Target, a GNAT family N-acetyltransferase from Enterococcus: MNILTSERLIYRPNEMKDLETLVKLCNEKTYRRWFYFLPKLNEKRGKAQIEKNGKLWRGVIDITKDQYAFAIEEKCSGNLVGSVEVSKYHGKKRLKHFEVGYYIGEDYQNKGYATEAVNQVIDWVKPYLEEAQEELRIFGKVEHKNYASCRVLEKAGFKQVRKTLLCQIYERRLN

Starting design, a 75-residue minibinder: GPEETIKLVNEIYEIAKKNYDEKDFSKDPEMKQEYKELLDQLENMQKIAKEAGKEVYDDEGRFKALKEVKEAVKN

Predicted starting complex, target first:
């Protein structure tokens, strides 16, 4: 099983031990404010999400096919603190470009974990982009007024390249 | 409440669908794609609410966020 590490964080597939904390994180006020299109998570849906994530990670990795999300574990505590992903898909839809997404739980914010995680997942995906002959750039979409996420992406080397109806679009070139 | 949140989703959908169908996007084709993406997200919310119950979308922060979306599509 491929597990990534950075200075303070471990990146791994979700495990069933994550269930209680995953449900808590996905129902936090901050989560609901910015991921308002996603439904509340309960234990049944949380179990299904963990099982789907595990099945995907046990298969052959093909970043052009589906979403790959890492659970983020804090090294010092062993706690699940969030998630980070890069994907060419949103649900069942193929996107034009790869996008990064992340969430850090309210108790763990303002420690630089989001920036650390975004940098790590980009390092992980780059060789897969090269192998698949994909463009060496990653996008991030930030809802209007989510200034904290704007700062995270800027610290991770992204630049704002467009405003849309609902979002600012950030881009990081990897070459 | 959950009824109010889903009613708001439906209102946003109708406005966004009208804009998608009727606006001239020839000078801004990316905006047409943005409306399509919004419509797809709203349809998914409607589907989930029907299958799993409206209460999966019931909270004050989400309702406030959706009111901002409604204002965006009206302008």
């Amino acid at each position: 099983m491929n597990i990534l590490t950075s200075e303070r964080l471990i990146y791994r597939p979700n495990e069933m031990k994550d269930l209680e904390t995953l449900v808590k994180l996905c129902n936090e006020k901050t989560y609901r404010r910015w991921f308002y299109f996603l439904p509340k998570l309960n234990e049944k849906r949380g179990k299904a999400q963990i099982e789907k994530n595990g099945k995907l990670w046990r298969g052959v990795i093909d970043i052009t096919k589906d979403q790959y999300a890492f659970a983020i574990e804090e090294k010092c505590s062993g706690n699940l603190v969030g998630s980070v992903e890069v994907s060419k898909y949103h649900g069942k839809k193929r996107l034009k470009h790869f996008e990064v997404g992340y969430y850090i739980g309210e108790d763990y914010q303002n420690k630089g974990y989001a920036t650390e995680a975004v940098n790590q997942v980009i390092d992980w995906v780059k060789p897969y982009l090269e192998e698949a002959q994909e463009e060496l750039r990653i996008f991030g979409k930030v809802e209007h007024k989510n200034y904290a996420s704007c700062r995270v992406l800027e610290k991770a080397g992204f630049k704002q390249v467009r405003k849309t109806l609902l979002c600012q679009i950030y881009e990081r070139r990897l070459n | 409440g959950p009824e109010e949140t889903i009613k708001l989703v439906n209102e946003i959908y109708e406005i966004a669908k009208k804009n998608y169908d009727e606006k001239d996007f020839s000078k801004d084709p990316e905006m047409k794609q943005e409306y399509k993406e919004l419509l797809d997200q709203l349809e998914n919310m409607q589907k989930i609410a029907k299958e799993a119950g409206k209460e999966v979308y019931d909270d004050e922060g989400r309702f406030k966020a959706l009111k901002e979306v409604k204002e965006a599509v009206k302008n």

The site spans the target's loop from F35 to K40, the nearby helical residues R32 and R33, and a patch from R162 to L166. The binder meets it with helix 2, helix 3 and the loop between them. All structures and binding effects here are computed, not measured. Each step mutates the reference, the best design so far. Mutated positions are always the binder's, and their partners are the target's.

Q: What do D40W and D58Q do? In helix 2, D40 has no steady partner, while loop residue D58 hydrogen-bonds through its backbone to target K40.

A: Predicted binding is essentially unchanged, and the reference stays. W40 rests against target K93, and Q58 keeps the backbone bond, which probably asks little of the side chain.

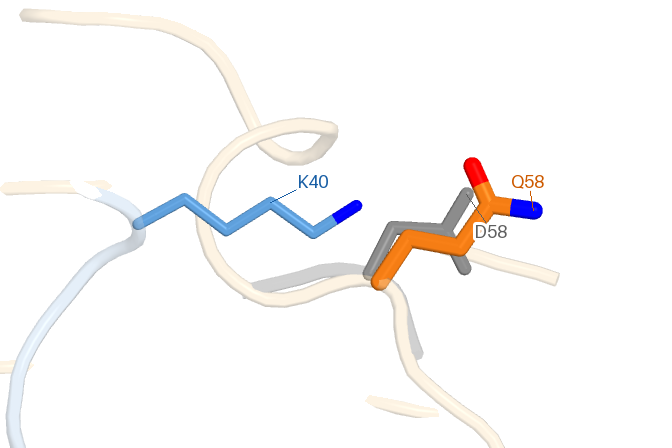
D58Q beside target K40, with the old side chain gray, the new one orange and target residues blue. These views use one predicted model apiece and draw its polar contacts as dashes; the description keeps to bonds found in a majority of the models.

Q: What about Q41N and R62Y? Q41 in helix 2 lies against target F37. R62 in helix 3 contacts target Y36 and bonds to the backbone of Y36 and L38.

A: Computed binding goes up, and this becomes the reference. N41 still meets F37. Y62 lies against target R32, Y36, L38 and K40, hydrogen-bonding to R32 and the L38 and K40 backbone. That broader fit may help, though the mutations are not separated.

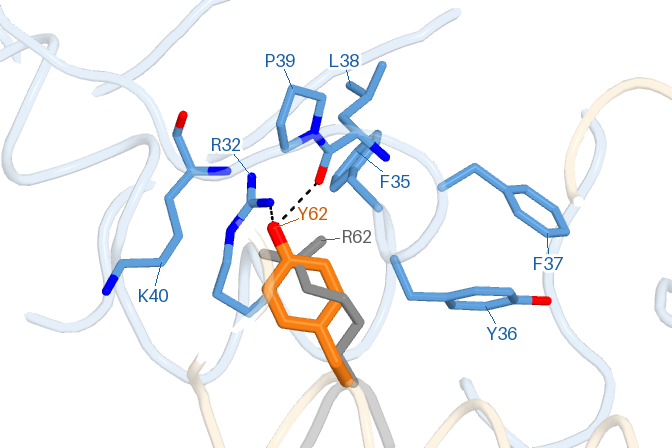
R62Y with target R32 and the loop from F35 to K40.

Q: How do V56T and A72L fare? Loop residue V56 sits on target P39 and shares a backbone bond with K40. A72 in helix 3 grazes target L165 and L166.

A: The pair scores below the reference. T56 keeps valine's contacts and L72 reaches L166, while binder E60 loses a salt bridge to target K29. The contacts give no clear explanation.

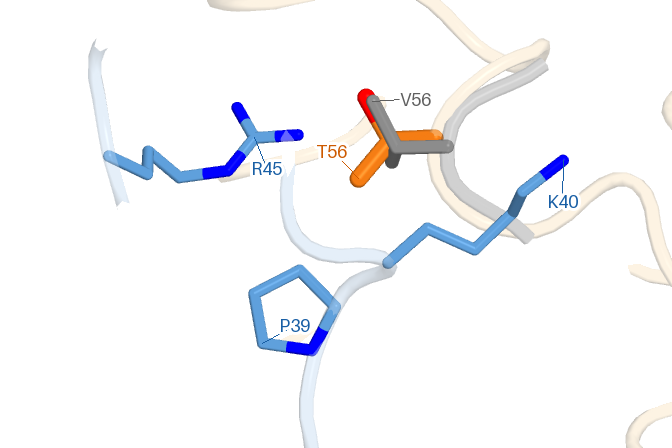
V56T near target P39, K40 and R45.

Q: What follows from M31A, Y35A, E55D and E68I? M31 and Y35 in helix 2 cover target L165, and loop residue E55 skims K40. E68 in helix 3 pairs with target R33 and touches K145.

A: The predicted loss is large, and the binder cannot be placed with confidence. Stripping nonpolar cover from L165 while removing a salt bridge may be too much at once.

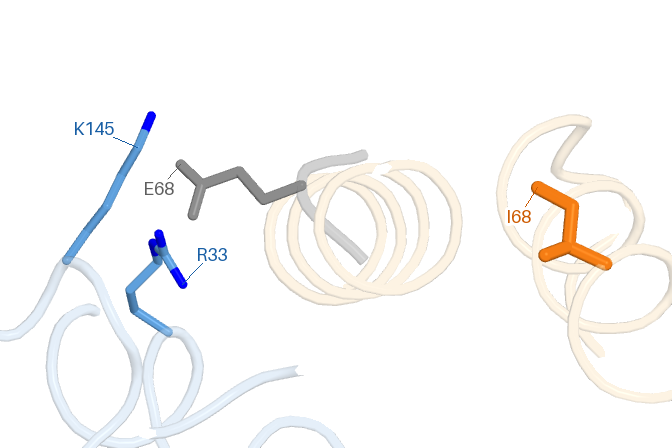
E68I, laid onto the earlier design's pose, near target R33 and K145.

Q: And N41M with V69W? N41 touches target F37, and V69 in helix 3 nestles against target Y36 and L166.

A: Computed binding falls sharply. Both keep their partners, and W69 adds a hydrogen bond to Y36, but binder L38 leaves target F37. The bulky indole may crowd the neighboring contacts.

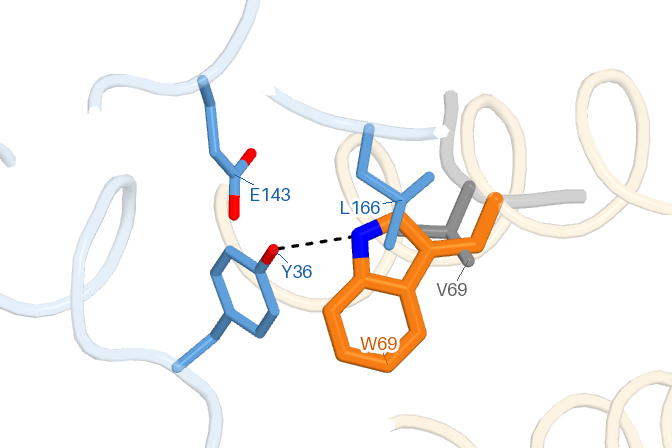
V69W among target Y36, E143 and L166.

Q: What happens with V56A and Y62F? V56 covers target P39, while Y62 hydrogen-bonds to target R32 and the loop backbone.

A: Predicted binding is reduced. A56 keeps its backbone bond but lets go of P39, and F62, lacking the hydroxyl, retains only Y36. Either loss could be responsible.

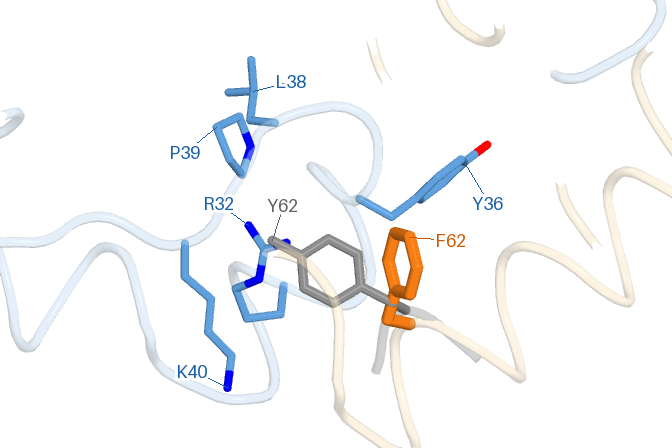
Y62F with target R32, Y36, L38, P39 and K40.

Q: What is the effect of M31A and Y57F? M31 rests on target L165, and loop residue Y57 on target P39.

A: The pair is predicted to be tolerated, and the reference stays. A31 only brushes target R162, while F57 contacts target L38 and P39. The ring seems sufficient here, and M31A alone is unlikely to explain its earlier variant's large loss.

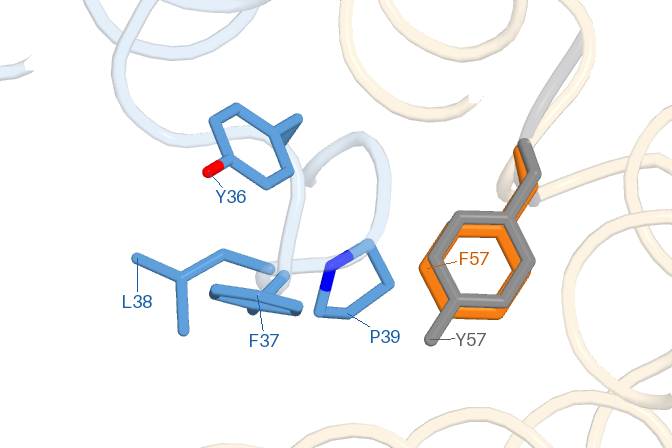
Y57F beside target Y36, F37, L38 and P39.

Q: How about E37D and E68R? E37 in helix 2 forms salt bridges with target K93 and K141, and E68 pairs with target R33.

A: Predicted binding is improved, giving a new reference. The shorter D37 has no steady partner. R68 pairs with target E143 and bonds to the R33 backbone, which may outweigh both the nearby like charge and the lost bridges.

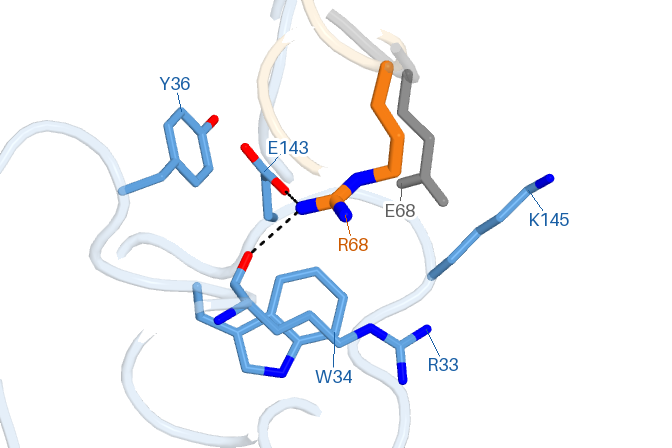
E68R among target R33, W34, Y36, E143 and K145.

Q: What comes of N41I and Y57H? N41 contacts target F37, and Y57 lies on target P39.

A: This variant scores far below the reference. I41 hardly reaches F37, H57 makes no lasting contact, and binder L38 also slips off F37. Thinner cover over this hydrophobic loop is a likely cause.

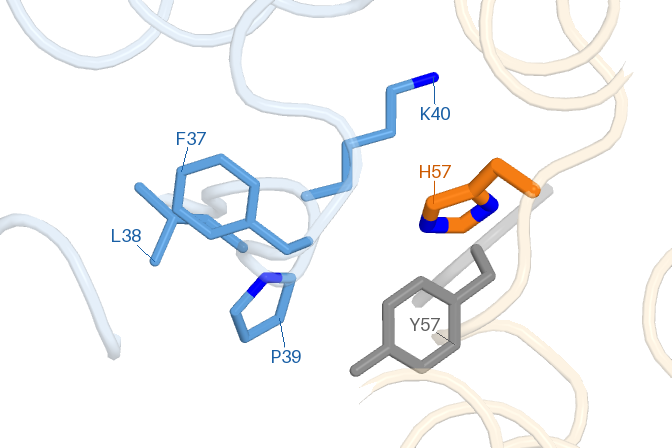
Y57H near target F37, L38, P39 and K40.

Q: What do M31Q and D40G change? M31 touches target L165, and D40 now forms a salt bridge with target K93.

A: Computed binding goes down. Q31 scarcely meets L165, G40 loses K93, and binder D28 parts from target R162. Since alanine at 31 appears acceptable, the lost bridges or glycine's tendency to loosen helices may matter more.

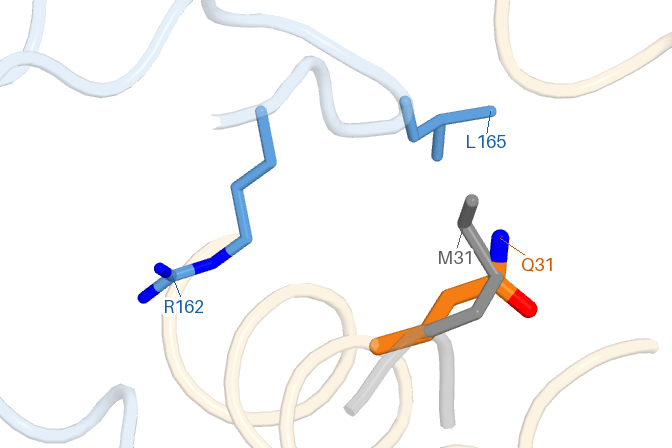
M31Q near target R162 and L165.

Q: And E55H with V56L? E55 skims target K40, while V56 contacts target P39 and R45 and bonds to the K40 backbone.

A: Predicted binding is about the same, so the reference holds. H55 stays peripheral. L56 gives up R45 but keeps P39 and the backbone bond, probably the more important contacts.

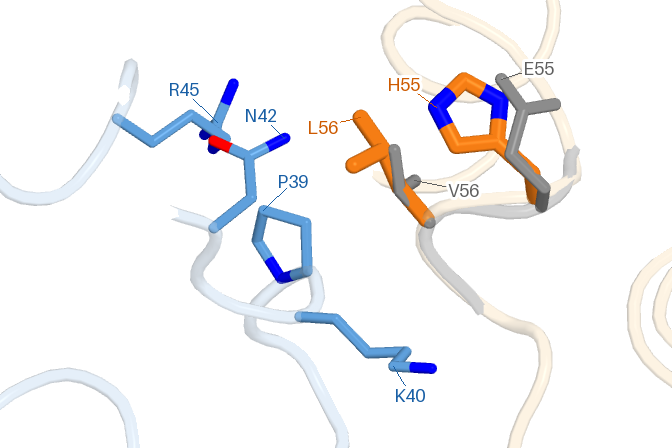
V56L and E55H near target P39, K40, N42 and R45.

Q: What do D37E, N41Q, G61I and Y62R bring? D37 has no steady partner, and N41 meets target F37. G61 in helix 3 grazes target R32, and Y62 spans R32 and the target loop.

A: They bring a predicted gain and become the reference. E37 regains target K141, Q41 keeps F37, and I61 lies against target K29, R32 and R33. R62 contacts R32 despite their like charges, along with Y36, K40 and the L38 backbone. Binder Y57 bonds to the F37 backbone again, while R68 loses E143. As three mutations restore starting residues, isoleucine against those long side chains is a plausible, though unisolated, contributor.

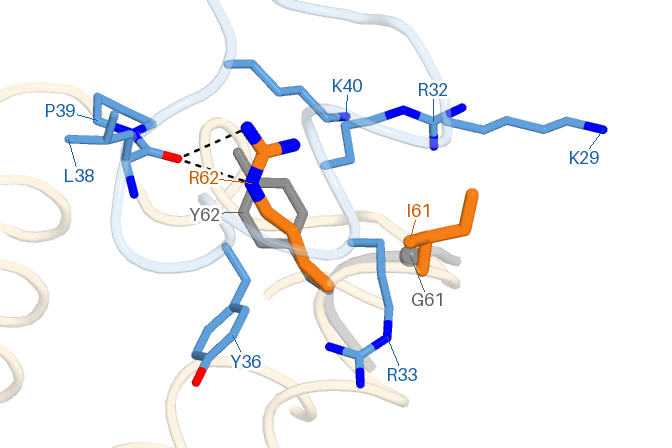
Y62R and G61I with target K29, R32, R33, Y36 and K40.

Q: How do Y57I and R62V compare? Y57 covers target L38 and P39 and bonds to the F37 backbone. R62 reaches target R32, Y36, K40 and the L38 backbone.

A: The result is a predicted loss. I57 has no steady contact, and V62 keeps only Y36. These shorter, branched side chains probably cannot reach as far along the loop.

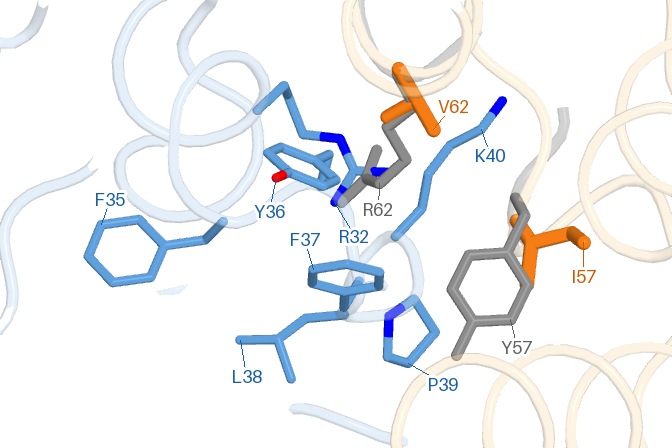
R62V and Y57I facing target R32 and the loop from F35 to K40.

Q: What about D28E, Q41V, D59Q and I61Y? Loop residues D28 and D59 pair with target R162 and R32, respectively. Q41 meets target F37, and I61 spans K29, R32 and R33.

A: The set is predicted to be very damaging. E28 and Q59 lose their partners, Y61 misses R33, and V41 keeps F37. The broken salt bridges may account for part of the drop.

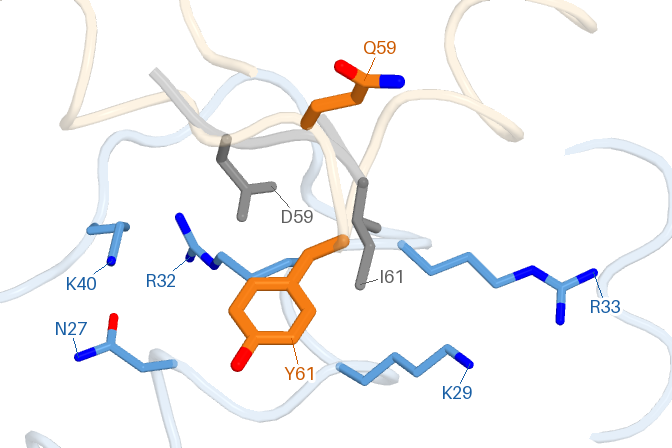
I61Y and D59Q near target K29, R32, R33 and K40.

Q: What results from Y35F, M45G, Y57I and V69L? Y35 touches target L165, and M45 in helix 2 touches F37. Y57 covers target L38 and P39, and V69 meets Y36 and L166.

A: Predicted binding is greatly reduced, and the pose shifts. F35 and L69 keep their partners, but G45 only brushes the target loop and I57 disengages. Uncovering F37 and P39 probably contributes.

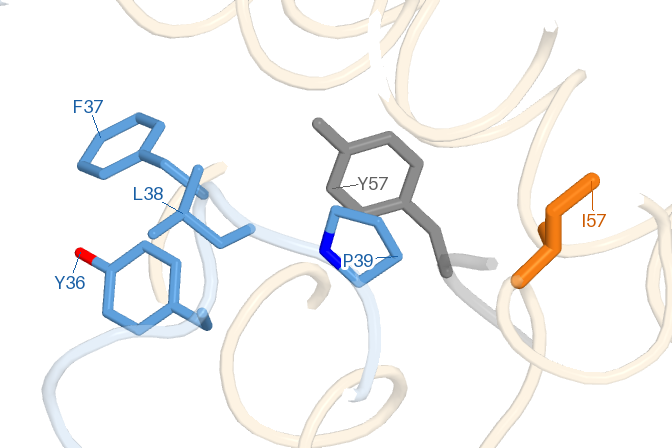
Y57I beside target Y36, F37, L38 and P39.

Q: And E34L with R62Y? E34 in helix 2 hydrogen-bonds to target T164 and the backbone of L165 and L166. R62 contacts target R32, Y36, K40 and the L38 backbone.

A: Computed binding goes down steeply. L34 merely leans on T164, while Y62 keeps arginine's partners and adds a bond to the K40 backbone. Because tyrosine does well at 62 earlier, the loss of E34's hydrogen bonds is the likelier cause.

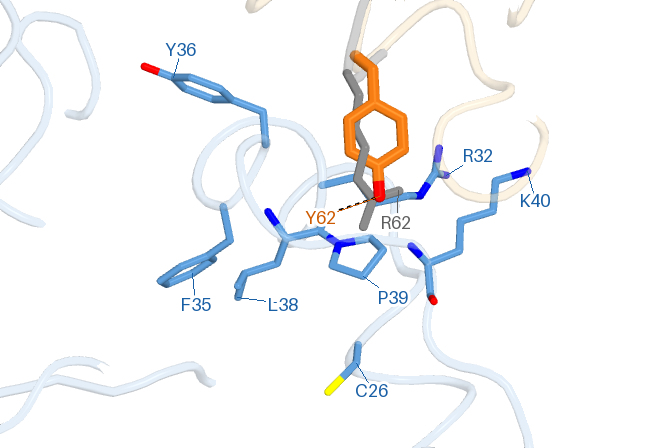
R62Y with target R32, Y36, L38, P39 and K40.

The best design overall carries G61I and E68R, the other accepted mutations having reverted. Its predicted binding is far above the start's, with a confidently modelled interface.

Final design: GPEETIKLVNEIYEIAKKNYDEKDFSKDPEMKQEYKELLDQLENMQKIAKEAGKEVYDDEIRFKALKRVKEAVKN

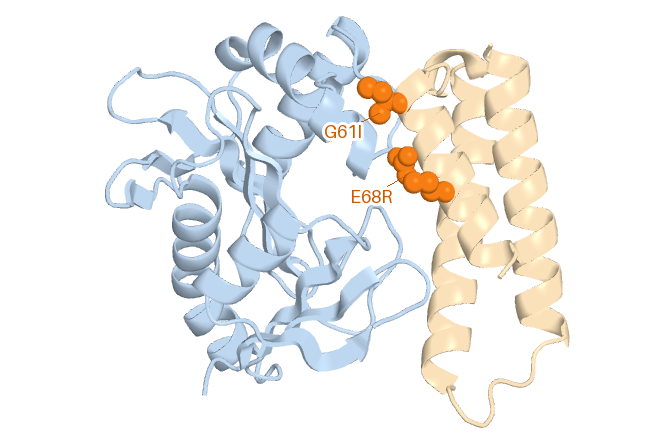
The whole final complex, with the target pale blue, the binder pale orange and side chains that differ from the start as orange spheres.

The predictions favor a binder that covers the target's loop from Y36 to P39: leucine at 38, glutamine or asparagine at 41, methionine at 45, valine or leucine at 56, tyrosine or phenylalanine at 57, and valine at 69. Position 62 suits a long hydrogen-bonding side chain, arginine or tyrosine. Around this core they favor isoleucine at 61 against the target's basic helix, arginine at 68, glutamate at 34 for the target backbone at L165 and L166, and aspartates at 28 and 59 for target R162 and R32.

Variants predicted to fare worse carry histidine or isoleucine at 57, phenylalanine or valine at 62, leucine at 34, larger residues at 69, or glycine in helix 2. These are worth avoiding, though each appears only alongside other mutations.